Client: The target is an OmpA family protein from a Deltaproteobacteria bacterium.

Target sequence: MPVFDTVYFDPNKTNISPAAARALDQNGKLMKENPQIKVEIGGHTDPVGPEKANQVLSEKRAQSAKKYLMDKFNIAENRLMVKGYGATKPIADNRTEEGRSKNRRAEIRILP

Starting minibinder: MLTERERELLELAREARRRLRAARSEEERRRIADEFDPVDFFELQDVLKRRFAERGLSFDAFLRERGDADSFFEAGEVVD

Modelled complex:
């Protein structure tokens, strides 16, 4: 089972930074090498700002990652499901900037 | 020079700050922050980032230092 890299974002941004692009390049290669795999790209935020804005931002982060994979690796759209989780699924402590930076992310989960 | 829309956004931020400072619990502060319209929020971000830059300040750094639900609205006071 391939292991995908997490994609990270600066506060309130959805653009694909050079570091994010490196992670997505590895993810794209893995998806090309495993053509039957479908994934959910889950977008996430830190808790700064309104909940509804964080939901929108998380959806846009996932969409940015999806677009990158489609554009650069020609991954078929039906293999890439997008979901925004807002700030509801933290993986690190939001009380510190170190933790918040880890929560500002898009994760790839293999779908059954 | 602020446009009419930018003045409106900054006024909305001032009202939000006033309400947040009057709040008596973290739950109430979260609720007040969540009432802010997301379109207004994203447009306000652009305004704040520009005004921070005009003063030689980093809006992104300001936000990184402050992680509360209301931290975003506190930035408006810096540029008022």
């Amino acid at each position: 089972m391939p292991v995908f890299d997490t994609v990270y974002f600066d506060p309130n941004k959805t653009n694909i930074s050079p570091a994010a692009a490196r992670a997505l390049d590895q993810n794209g290669k893995l998806m090309k090498e495993n053509p039957q795999i479908k994934v959910e790209i889950g977008g996430h935020t830190d808790p700064v700002g309104p909940e509804k804005a964080n939901q929108v931002l998380s959806e846009k982060r996932a969409q940015s990652a999806k677009k990158y994979l489609m554009d650069k690796f020609n991954i078929a759209e039906n293999r890439l499901m997008v979901k925004g989780y807002g700030a509801t699924k933290p993986i690190a402590d939001n009380r510190t900037e170190e933790g918040r930076s880890k929560n500002r992310r898009a994760e790839i989960r293999i779908l059954p | 020079m602020l446009t009419e829309r930018e003045r409106e956004l900054l006024e909305l931020a001032r009202e939000a700050r006033r309400r947040l400072r009057a709040a008596r619990s973290e739950e109430e502060r979260r609720r007040i922050a969540d009432e802010f319209d997301p379109v207004d929020f994203f447009e306000l971000q652009d305004v704040l980032k520009r005004r921070f830059a005009e003063r030689g300040l980093s809006f992104d750094a300001f936000l990184r230092e402050r992680g509360d639900a209301d931290s975003f609205f506190e930035a408006g006071e810096v540029v008022d």

Consultant: All structures and effects on binding here are computed predictions about the interface, not measurements.

Client: The first candidate is P38->A/F41->Y/F42->Y, in binder helix 3. P38 rests on the target's K52 and A53, F41 on its G49, P50 and A53, and F42 on its A53 and V56. What happens?

Consultant: Predicted binding is much weaker, with no reliable placement of the binder. Hydroxyls may suit this largely nonpolar patch poorly, though losing the proline could also matter.

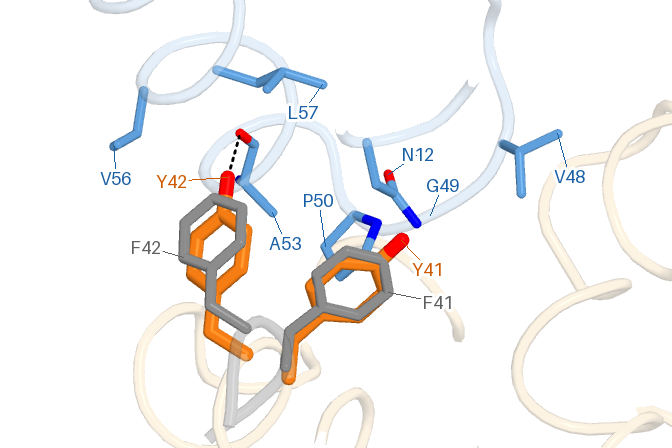
F41->Y/F42->Y near target N12, V48, G49, P50, A53, V56 and L57, with old side chains gray, new ones orange and target residues blue. Each close-up shows one of several predicted models, with close polar atoms joined by dashes; the description keeps to bonds found in a majority of the models.

Client: What about D34->N in helix 2? D34 touches target E51 and hydrogen-bonds to its backbone, despite their like charges.

Consultant: Predicted binding is weaker. N34 keeps those contacts and adds a hydrogen bond to E51, but binder R30 loses its bonds to the target backbone at P47 and G49. That may outweigh the relief from repulsion.

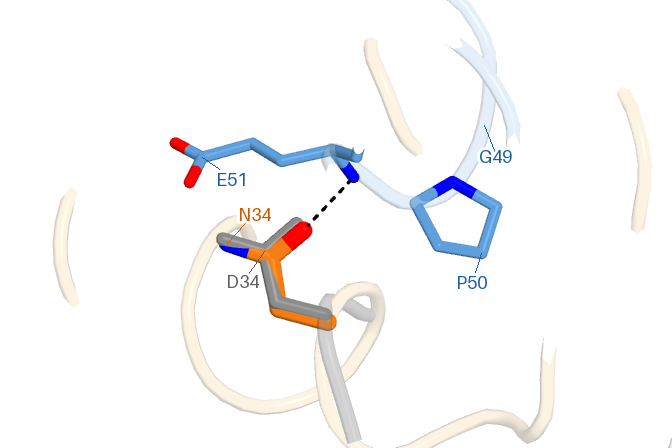
D34->N beside target G49, P50 and E51.

Client: And D34->R/R66->I? This replaces the same aspartate at target E51, plus a loop arginine that grazes target V48 and R100.

Consultant: The pair makes predicted binding far weaker, and no dependable pose emerges. Arginine could complement E51's charge yet be too long for the backbone contact, but neither edit can be blamed alone.

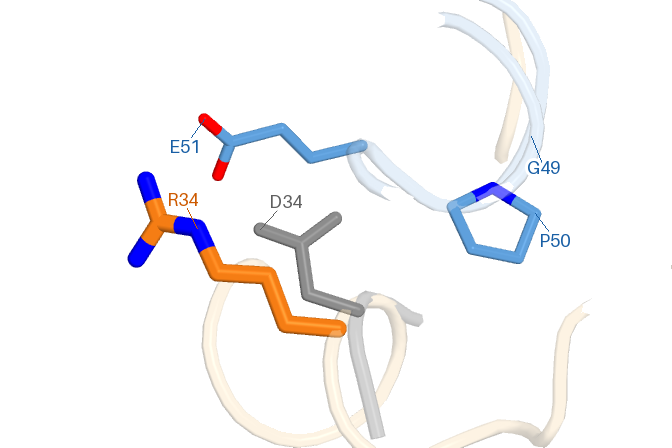
D34->R laid onto the reference pose, near target G49, P50 and E51.

Client: Next is A22->R/F41->L/Q45->L. A22 has no steady target contact, F41 covers target G49, P50 and A53, and Q45 hydrogen-bonds to target N12.

Consultant: Much weaker binding is predicted, and the arrangement of the complex is uncertain. One possibility is that leucine cannot replace a flat ring lying on the target's glycine and proline.

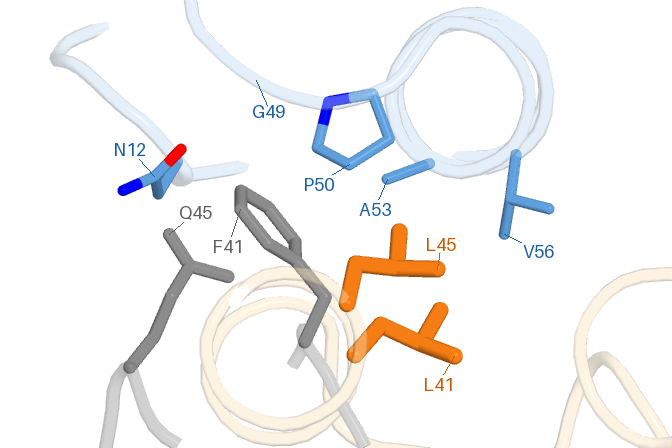
F41->L/Q45->L with target N12, G49, P50, A53 and V56.

Client: How does R64->K fare? In helix 4, R64 forms salt bridges with target D10 and E97, lies against P11 and E97, and bonds through its backbone to target R100.

Consultant: Predicted binding is about the same, so the start remains the reference. Lysine keeps the packing and backbone bond without the salt bridges, suggesting that those bridges add little.

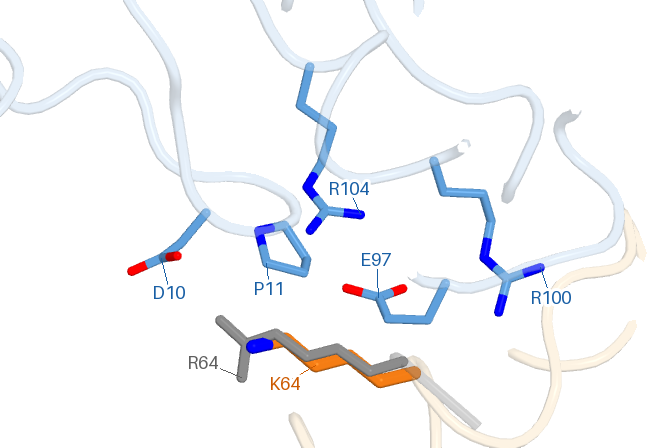
R64->K among target D10, P11, E97, R100 and R104.

Client: What of P38->D/G67->K? P38 sits on target K52 and A53, while G67, in a loop, brushes target P47, V48 and R100.

Consultant: Here predicted binding is far weaker, with no trustworthy pose. Any attraction between aspartate and target K52 may fail to repay the loss of proline's packing, and replacing glycine could strain the binder's loop.

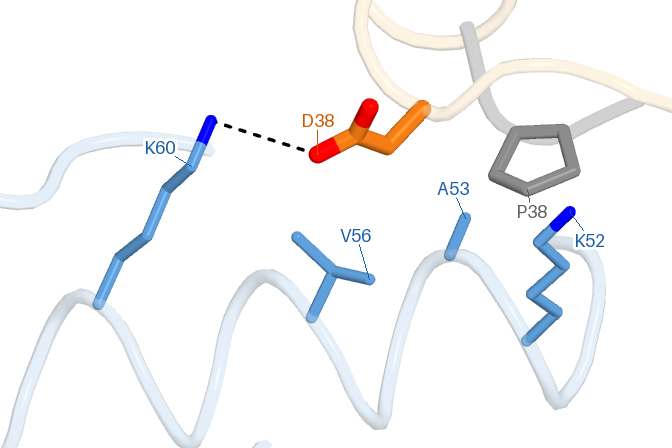
P38->D near target K52, A53, V56 and K60.

Client: Then R30->N/G67->Q changes that glycine along with the arginine that bonds to the target backbone at P47 and G49.

Consultant: Predicted binding is again much weaker, and the binder finds no convincing position. Asparagine may be too short to reach that backbone. Both candidates replacing G67 fare badly, although neither isolates it.

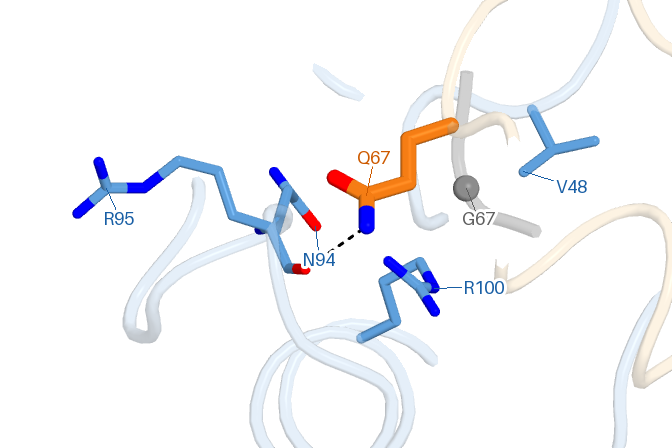
G67->Q near target V48, N94, R95 and R100.

Client: How about D34->N/D37->E/Q45->V? D34 bonds to target E51's backbone, loop residue D37 has no consistent partner, and Q45 bonds to and touches target N12.

Consultant: Predicted binding is stronger, and this becomes the reference. N34 keeps the backbone bond, E37 skims target K52, and V45 rests on N12 without a hydrogen bond. Binder P38 gains contact with target V56, while R30 loses its bond to target G49. Since D34->N alone is unfavorable, the gain probably involves the other edits or the combination, perhaps by seating helix 3 better.

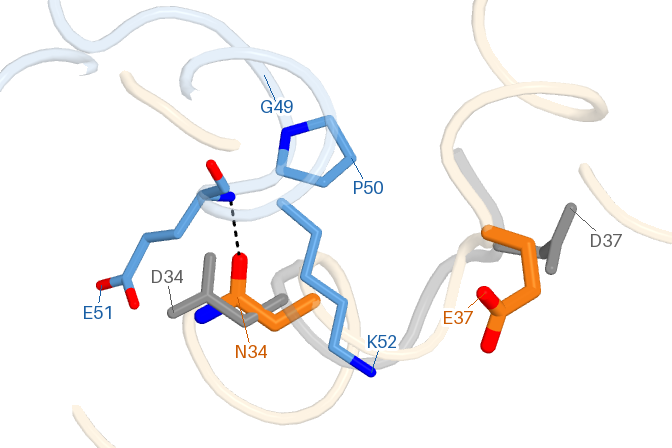
D34->N/D37->E beside target G49, P50, E51 and K52.

Client: From there, what does F42->I/K49->L/A69->L do? F42 now lies on target A53, V56 and L57, K49 is near the like charge of target K13, and A69 grazes target P47 and G49.

Consultant: It leaves predicted binding far weaker, without a settled pose. The shorter, branched isoleucine may not span that face of the target helix, though the other edits could contribute.

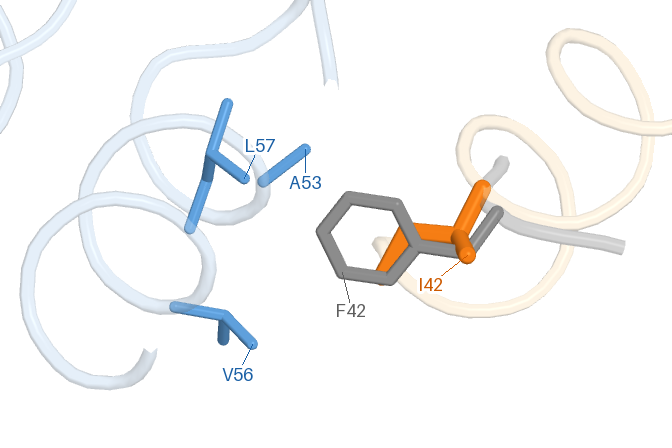
F42->I facing target A53, V56 and L57.

Client: And R30->Y alone? In this reference, R30 only brushes target E51.

Consultant: Weaker binding is predicted, even though tyrosine gains a hydrogen bond to E51. The contacts do not explain the decline.

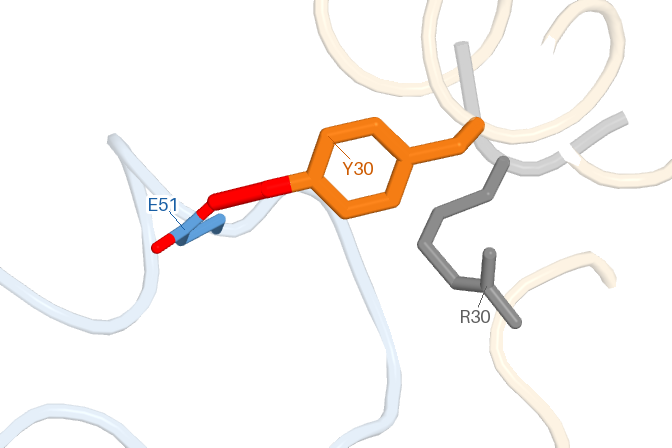
R30->Y beside target E51.

Client: Consider R64->E/A69->I. R64 still bridges to target D10 and E97, and A69 lightly touches target P47 and G49.

Consultant: Predicted binding is essentially unchanged, and the reference stays. E64 touches E97 despite their like charges, but the salt bridges and the contacts with target P11 and R100 are gone. I69 remains peripheral. This again suggests that positive charge at binder position 64 is dispensable.

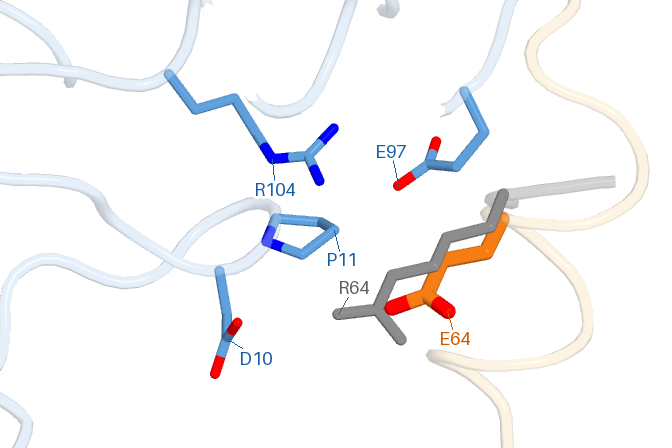
R64->E among target D10, P11, E97 and R104.

Client: What about F42->W/L63->T? F42 covers target A53, V56 and L57, and L63, in helix 4, just reaches target N12.

Consultant: Binding is predicted to be much weaker. W42 keeps A53 and L57 but loses V56, and T63 grazes target P11. Binder V45 leaves target N12, while binder F72 settles on target N12, V48 and G49. The larger ring may push the interface out of register, though T63 could share the blame.

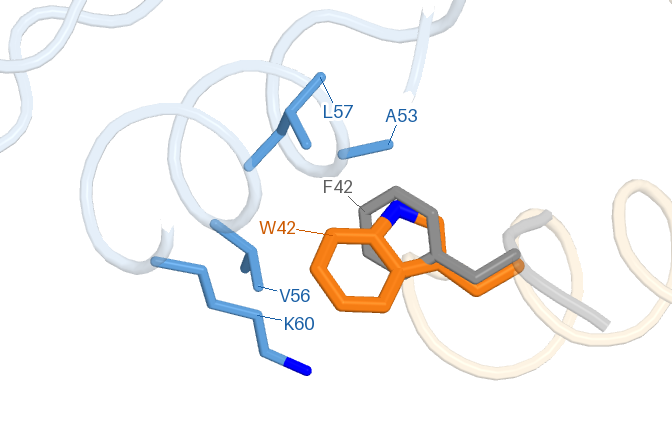
F42->W near target A53, V56, L57 and K60.

Client: Next comes L20->A/F36->L. L20, in helix 1, makes no lasting target contact, and loop residue F36 skims target P50.

Consultant: This gives stronger predicted binding, and both edits join the reference. Their own contacts hardly change, but binder F41 gains target N12, and F72 now rests on target G49 and P50. Smaller side chains may let those rings settle closer, an indirect effect that cannot be assigned to either edit.

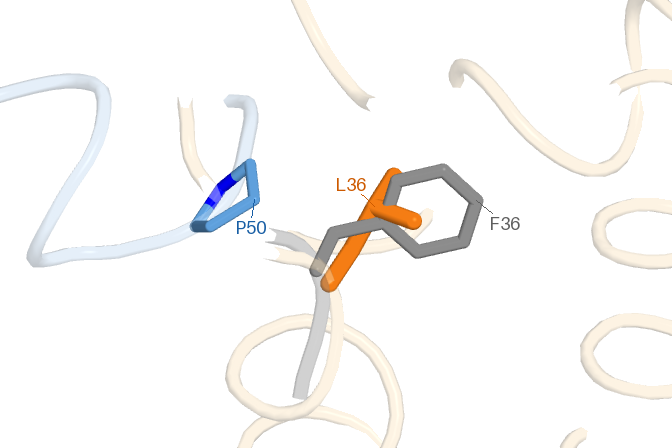
F36->L beside target P50.

Client: Does E65->R matter? In helix 4, E65 has only glancing contact with target R100.

Consultant: Predicted binding stays about level, so the edit is not kept. R65 also grazes R100, and binder F41 loses its contact with target N12. Charge seems to matter little at this edge.

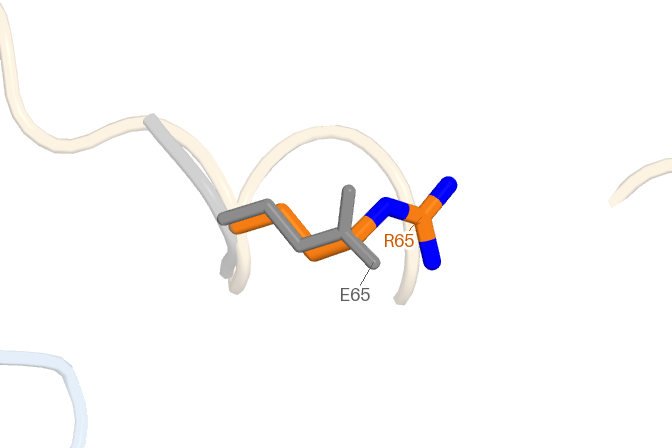
E65->R, with no target residue close enough to draw.

Client: And K49->N by itself? K49, in helix 3, just brushes target K13.

Consultant: Predicted binding is stronger, making this the reference. N49 has no steady target contact, while binder D60 gains packing against target P11. Removing a positive charge near K13 plausibly eases repulsion and lets helix 4 sit closer.

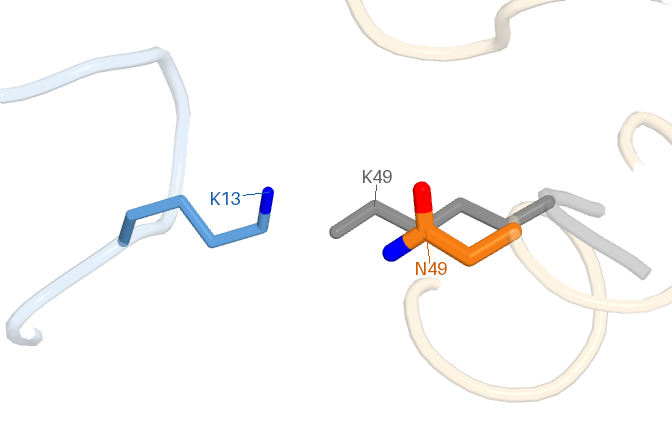
K49->N near target K13.

Client: What follows from F41->M/R66->K? F41 now contacts target N12, G49, P50 and A53, and R66 skims target V48 and R100.

Consultant: Far weaker binding is predicted, with no reliable pose. Lysine preserves the charge at a marginal position, so exchanging the rigid ring for flexible methionine is the likelier cause, though that is an inference.

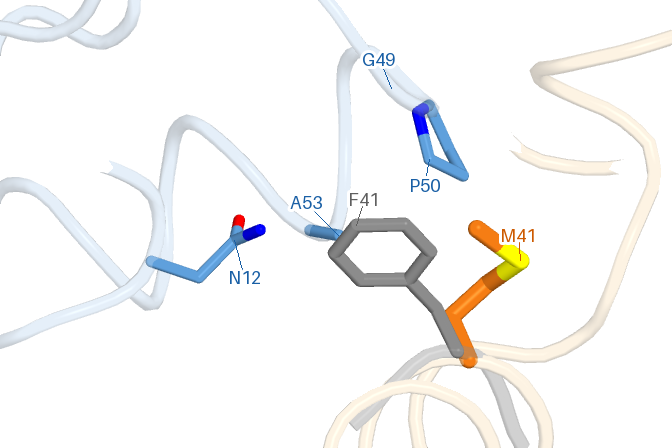
F41->M laid onto the reference pose, near target N12, G49, P50 and A53.

Client: How does P38->L/D68->R/F72->I do? P38 lies on target K52, A53 and V56, D68 grazes target V48, and F72, in helix 5, covers target G49 and P50.

Consultant: Predicted binding is much weaker. L38 loses V56, R68 only brushes target V48 and G49, and I72 makes no steady contact. Binder F41 also loses target N12 and G49, and F42 loses target L57. Together the edits appear to loosen the whole nonpolar cluster.

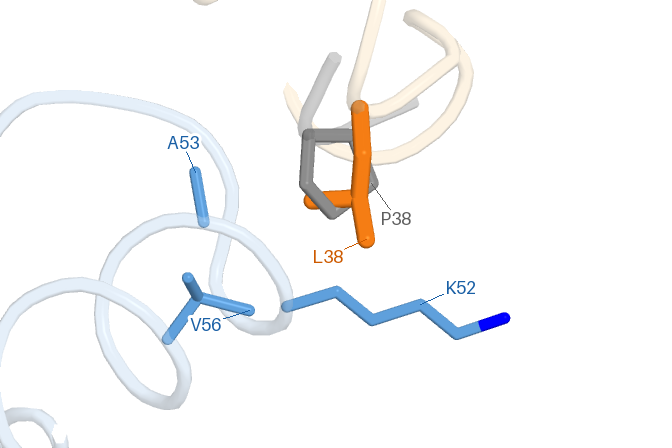
P38->L facing target K52, A53 and V56.

Client: Which design comes out best overall?

Consultant: The one carrying L20->A/D34->N/F36->L/D37->E/Q45->V/K49->N. Its predicted binding is far stronger than the start's, and its interface is modelled with confidence.

Final sequence: MLTERERELLELAREARRRARAARSEEERRRIANELEPVDFFELVDVLNRRFAERGLSFDAFLRERGDADSFFEAGEVVD

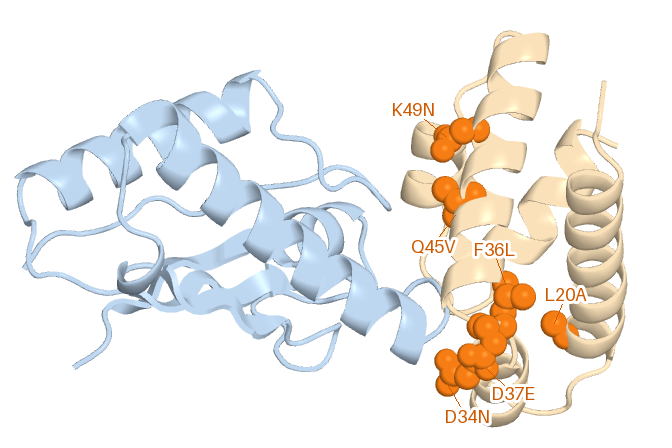
The final complex, with the target pale blue, the binder pale orange and side chains that differ from the start as orange spheres.

Client: So what does this target want from a binder?

Consultant: The predictions favor a closely fitted nonpolar cluster. Compact P38 sits on target K52, A53 and V56, F41 on target N12, G49, P50 and A53, and F42 on target A53, V56 and L57. F72 adds a ring against target G49 and P50.

Around it, they favor a short hydrogen-bonding side chain at binder position 34 for target E51's backbone, valine at 45 against target N12, and neutral asparagine at 49 in place of lysine near target K13. Smaller residues at 20 and 36 help as a pair, and N34, E37 and V45 are supported only as a set. Binder A69 bonds backbone to backbone with target G49, and D60, L63 and R64 rest on target P11, although R64's salt bridges appear optional.

The predictions argue against tyrosine at binder position 30 and against replacing P38, F41 or F42, even with similar side chains. They also suggest caution at R66, G67 and F72. Apart from the tyrosine at 30, those warnings come from combined edits, so they support preserving the cluster and the binder's nearby loop more firmly than any single residue.